An arginine, charged at its tip and oily along its stem, marks one end of a mostly helical site on a DDE superfamily endonuclease from Actinomycetes. Our binder is a 65-residue miniprotein that meets this site with two helices and a connecting loop. All structures and outcomes here come from computer prediction, and real binding may differ.

Target sequence: MPDPVTYTAVLPIGESTVAFVSGLLSGERTRRGTRRGRRALGCYRQAILVLRWFLDGTRVAQLAADNQVSGSTAYRYLHEAIDVLAAAAPSLHGALLAAHAAGYHHVHLDGTLIRTDRSKALGPTPGVDLWWSGKHQHHGGNVQVVTAPDGWPVWTSPVRPGREHDTTCARAHPDLLPTLDAWTDTGHAALADLGYEGENQRLTCPFKAVRGQKLSVEQRTVNTLHSATRALAERGNSLLKTTFKALRRVSLCPWRIGAITAAALVLLHHEHGRTT

Starting binder: RKKLKKKMYKLAKEINDALKEYRDDNDDDDPDDDDRDRDKGFEEFRELVIPKLKELFRALPEFRK

Folding the sequences together gives this model.
Amino acid sequence: MPDPVTYTAVLPIGESTVAFVSGLLSGERTRRGTRRGRRALGCYRQAILVLRWFLDGTRVAQLAADNQVSGSTAYRYLHEAIDVLAAAAPSLHGALLAAHAAGYHHVHLDGTLIRTDRSKALGPTPGVDLWWSGKHQHHGGNVQVVTAPDGWPVWTSPVRPGREHDTTCARAHPDLLPTLDAWTDTGHAALADLGYEGENQRLTCPFKAVRGQKLSVEQRTVNTLHSATRALAERGNSLLKTTFKALRRVSLCPWRIGAITAAALVLLHHEHGRTT
Amino acid sequence: RKKLKKKMYKLAKEINDALKEYRDDNDDDDPDDDDRDRDKGFEEFRELVIPKLKELFRALPEFRK
């Protein structure tokens, strides 16, 4: 029998970001009262374990084997890190205060589907899985995303089941629409797609042509603004999913998608030195 | 009035043209290729359209309350 093949991989992330994650984990161990020597991995090794999961999508069983820890230990370390990172994410209020300080006049709201493995969890509609999105033709969780004018993601919501429409998801987050109302009350705009029409009188949505009637030049100009803003926002959402392979198909409990996405946002912000 | 309307049309056309080129360059956004040219293409698109979007945003009645 030949010996097993081994290899070395390069993790595409800066040392500053590894140190950042390690520092957050160290702070959490202090908060919990964890004494030295009680953990199977130091914070640096745990940070690497977590970043391999996020960036490369390395399965937890492999992470456990590579670090000579049990599968249950690797899951606990990963979930601890997700929680610690997600806790560092901004609230929508804080993100909009920072957007105001940055001089932004508008933000864009849209939902995105974070794909999961197939789940047979029952939903309120017979024959339709809770996490199945008819719109996206895939199982996943809906996450609402607020983006800066150039498409940079500044905030992500908790998860809702993938079967829910964007407007249902937006309403399920009790602070989302009221906080955007406060943003618009100060002379700013919150742009959203036609799927949000009617949910909030303050959201600015594209115009839709009435049968047999062409849009005015002014209406088409507003729609051009929406289309360009959407293209910028789609690039921001794509950046999250291309940077973090873990977001391309989440292998953990789907209810964790909100925390996972918030953690990814924090990592993205730190790696690029940009929160707004 | 009429001069503002002409300016708005010009801005919208420039934005649409830039958007079309950006979409043509990225019509398959599957993350199968790595990406420095795509980052530059996005940055160039962003730098071109952001000032025009700001100007258009301020000129439209829906946003000038």

## Round 1: A12L

Q: A12, in the binder's first helix, touches the target's T221 and T224. What is the net effect of A12L on binding?

A: A predicted net loss. Leucine touches the same threonines, while binder L56 gains target L225 and binder N16 loses its packing against T224. The spot may be too tight for a large side chain.

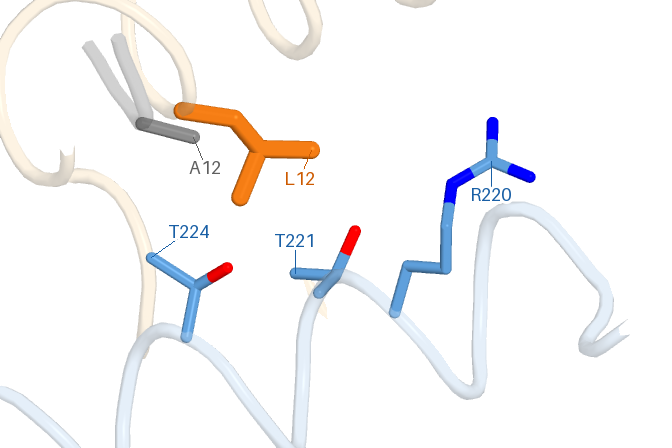
A12L beside target R220, T221 and T224, with the old side chain gray, the new one orange and target residues blue. Dashes in these pictures mark polar contacts in a single prediction; the discussion ignores those that don't recur across predictions.

## Round 2: F63I

Q: F63, in the binder's second helix, rests against target A189, T204 and L225. How does F63I alter recognition?

A: Predicted recognition is unchanged, so we keep phenylalanine. Isoleucine meets target E218 and T221 instead, and binder Y9 gains a hydrogen bond to E218. The new contacts may offset the old.

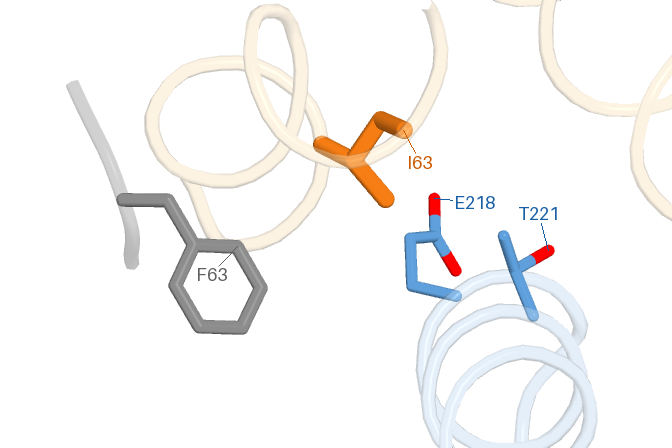
F63I near target E218 and T221, with the old binder overlaid on the new pose.

## Round 3: F57W

Q: F57, in the second helix, sits against target H106, A189 and L225. Is F57W worth synthesizing for tighter binding?

A: Probably not; predicted binding looks unchanged. Tryptophan also reaches target H105 and L191, but binder F63 trades A189 and T204 for E218, perhaps cancelling any benefit.

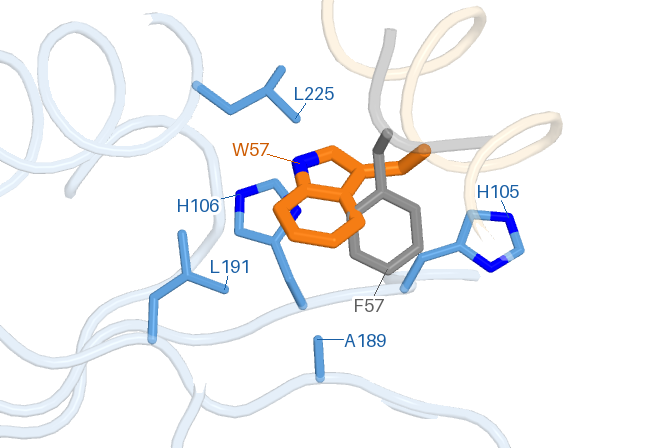
F57W among target H105, H106, A189, L191 and L225.

## Round 4: A12S

Q: We return to binder A12, against target T221 and T224. Is A12S harmful or helpful?

A: Helpful, the prediction says, and it becomes the running best. Serine touches only T224, and binder L60 gains target E218. L56 and N16 change just as they do with leucine, so they cannot explain the difference. A small, polar side chain may suit this threonine surface, though no serine hydrogen bond to the target appears.

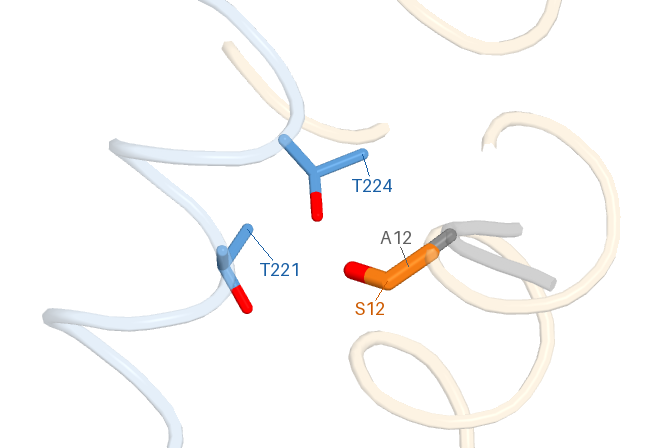
A12S beside target T221 and T224.

## Round 5: L19D

Q: L19, in the first helix, leans on target S227. What net effect does L19D have on the running best?

A: A large predicted loss. The binder can no longer be placed reliably, so we cannot read its contacts. Aspartate probably pays heavily to shed water where leucine offers a nonpolar surface.

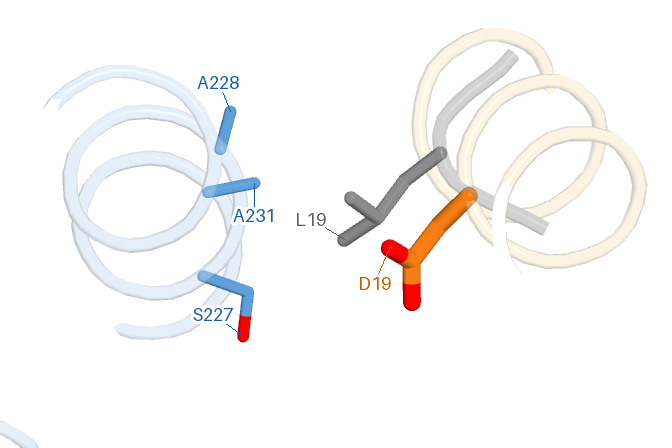
L19D overlaid on the earlier design's pose, near target S227, A228 and A231.

## Round 6: P61F

Q: P61, in the second helix, only grazes target E218. How does P61F alter recognition?

A: Predicted recognition improves, and the mutation joins A12S in the running best. The ring settles on target G187, where the lack of a side chain plausibly leaves backbone open to it. Removing proline may also steady the helix. Other contacts shift too: binder N16 regains its packing against T224 and R46 reaches L232, while L60 leaves V222.

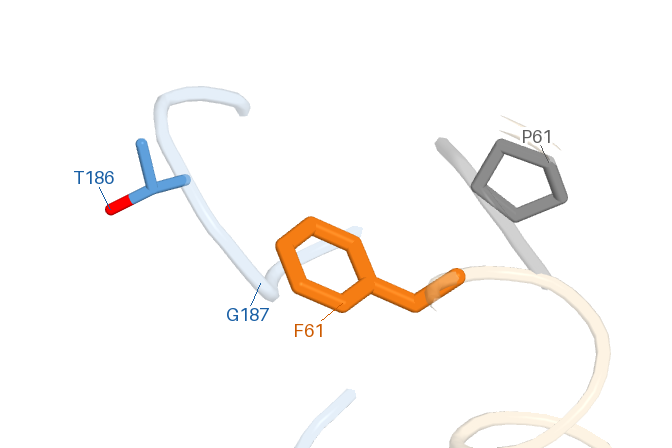
P61F near target T186 and G187, with the old binder overlaid on the new pose.

## Round 7: I15L

Q: I15, in the first helix, touches target T224. If we want tighter binding, is I15L worth making?

A: No, it is predicted to bind worse. Leucine still touches T224, and distant binder F57 loses target H105. The contacts explain little; isoleucine's branching may simply fit better.

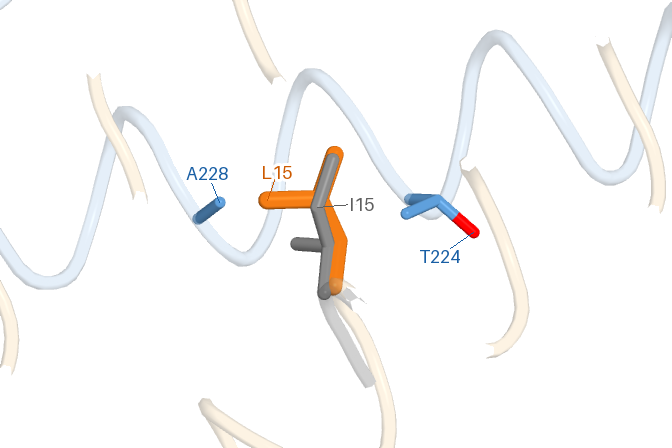
I15L beside target T224 and A228.

## Round 8: P31E

Q: P31, in the binder's loop, has no lasting contact with the target. Is P31E harmful or helpful?

A: Neither, in the prediction. Glutamate finds no partner either, probably because this position faces solvent.

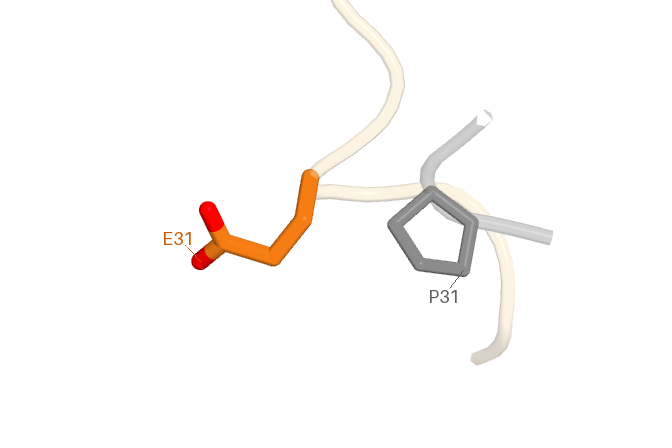
P31E, with the old binder overlaid on the new pose and no target residue close enough to draw.

## Round 9: F45I

Q: F45, in the second helix, lies against target A231 and L232. What is the net effect of F45I?

A: A large loss in predicted binding. Isoleucine makes no stable contact with the target. Binder L19 slips from S227 to A228, N16 loses its packing against T224, and R46 leaves L232. The shorter side chain seems unable to span the gap, unsettling both helices.

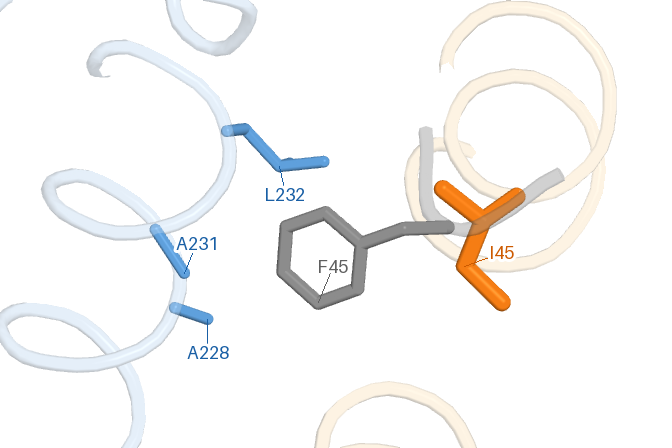
F45I near target A228, A231 and L232.

## Round 10: R36E

Q: R36, in the binder's loop, does not regularly touch the target. How does reversing its charge with R36E alter recognition?

A: Predicted recognition is unchanged. Glutamate also stays clear, so charge here seems to matter little, although binder L60 loses target E218.

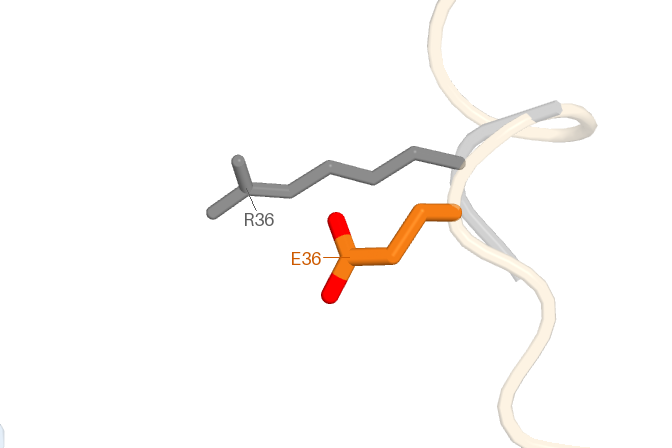
R36E, with no target residue close enough to draw.

## Round 11: P51G

Q: P51 lies in the second helix, without a persistent target contact. Is P51G worth synthesizing?

A: Probably not; modelled binding looks unchanged. Glycine makes no contact either, and binder F57 loses target H105. Both proline and glycine are poor helix formers, which may explain the even trade.

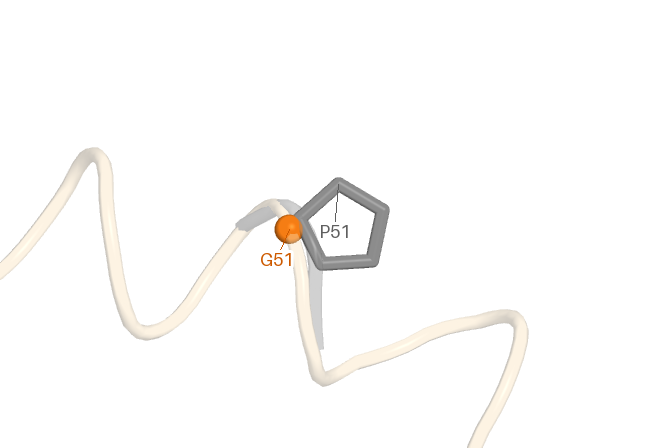
P51G, with no target residue near enough to show.

## Round 12: F45Y

Q: Binder F45 is still in place against target A231 and L232. Is F45Y harmful or helpful?

A: Neither, by prediction, so phenylalanine stays. Tyrosine keeps L232 and hydrogen-bonds to the backbone of target A228, while its A231 contact goes and binder L53 leaves A228. Set beside isoleucine, this suggests that the ring's reach matters and the hydroxyl adds little overall.

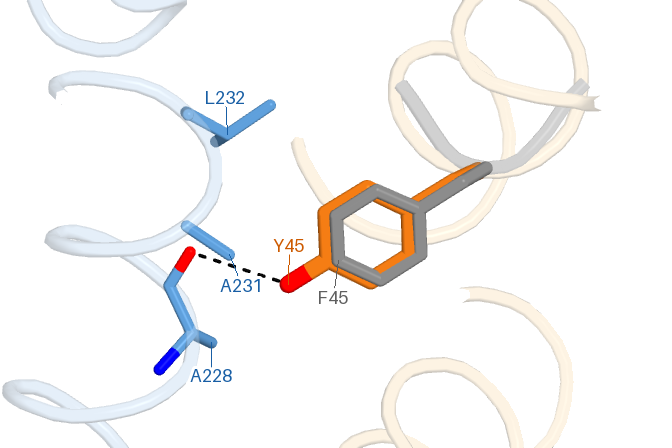
F45Y near target A228, A231 and L232.

## Round 13: D35E

Q: D35, in the binder's loop, has no settled partner on the target. What is the net effect of D35E?

A: No net effect is predicted. The longer glutamate forms a salt bridge with target R115, but an exposed ion pair competes with water and probably earns little.

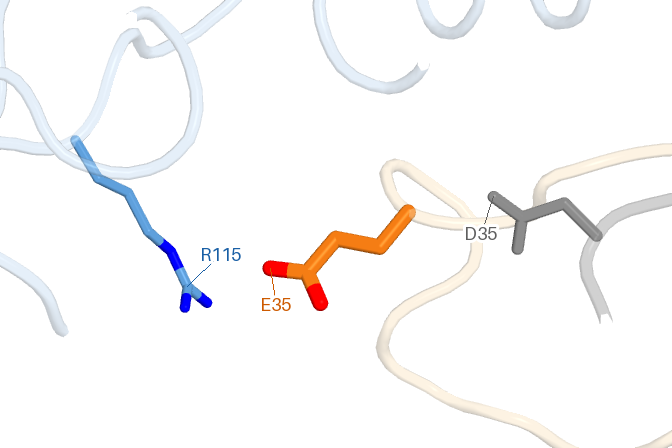
D35E near target R115, with the old binder overlaid on the new pose.

## Round 14: F57L

Q: In the running best, binder F57 touches target H105, H106, A189, L191 and L225. How does F57L alter recognition?

A: Predicted recognition stays about the same. Leucine keeps all but L191. With tryptophan also tolerated earlier, this patch seems to accept hydrophobic side chains of varied size.

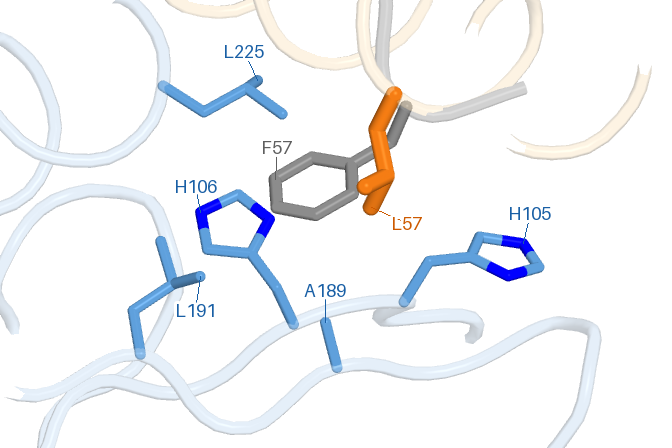
F57L among target H105, H106, A189, L191 and L225.

## Round 15: E62A

Q: E62, in the second helix, makes no sustained contact with the target. Would E62A be worth making for tighter binding?

A: Probably not; computed binding looks unchanged. Alanine likewise stays off the target, suggesting that this charge contributes little.

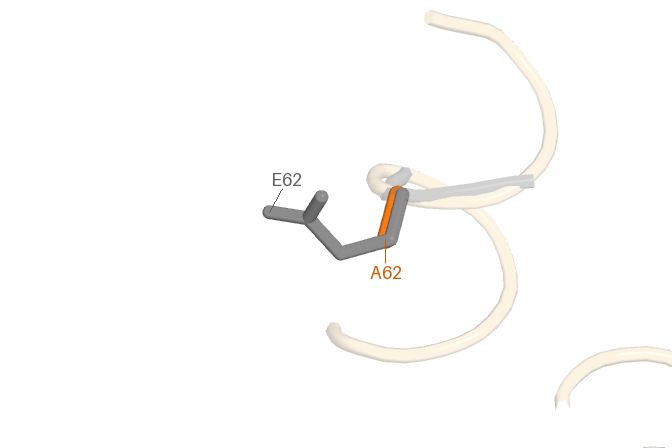
E62A, with no target residue close enough to draw.

## What this target wants

The best design carries A12S and P61F. Its interface is modelled with confidence, and its predicted binding is far better than the starting binder's.

Final binder: RKKLKKKMYKLSKEINDALKEYRDDNDDDDPDDDDRDRDKGFEEFRELVIPKLKELFRALFEFRK

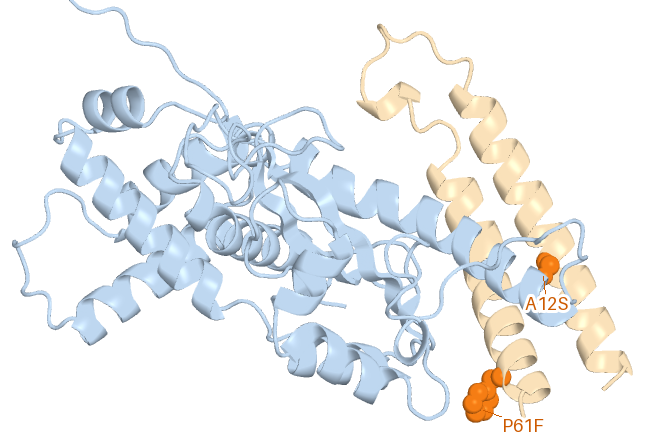
The final complex, with the target pale blue, the binder pale orange and the side chains that differ from the start as orange spheres.

The predictions favor a largely hydrophobic face along the target helix from V217 to R235. On the binder's first helix, that means a small serine at position 12 and isoleucine at 15, both against target T224, and leucine at 19 against S227. On the second, they favor an aromatic ring at 45 against L232, a hydrophobic side chain at 57 by H106 and L225, and phenylalanine at 61 over G187.

Binder F42, L53, L56 and L60 fill out this face. Binder N16 hydrogen-bonds to T224, and salt bridges join binder D39, R46 and R64 to target R235, D150 and E218, respectively. None of these positions is mutated, so their importance is inferred from contacts alone.

The predictions argue against leucine at binder positions 12 and 15, and most strongly against aspartate at 19 and isoleucine at 45. The mutations tried at 31, 35, 36, 51 and 62, away from the core, make little predicted difference, and an extra salt bridge or hydrogen bond does not by itself promise a gain.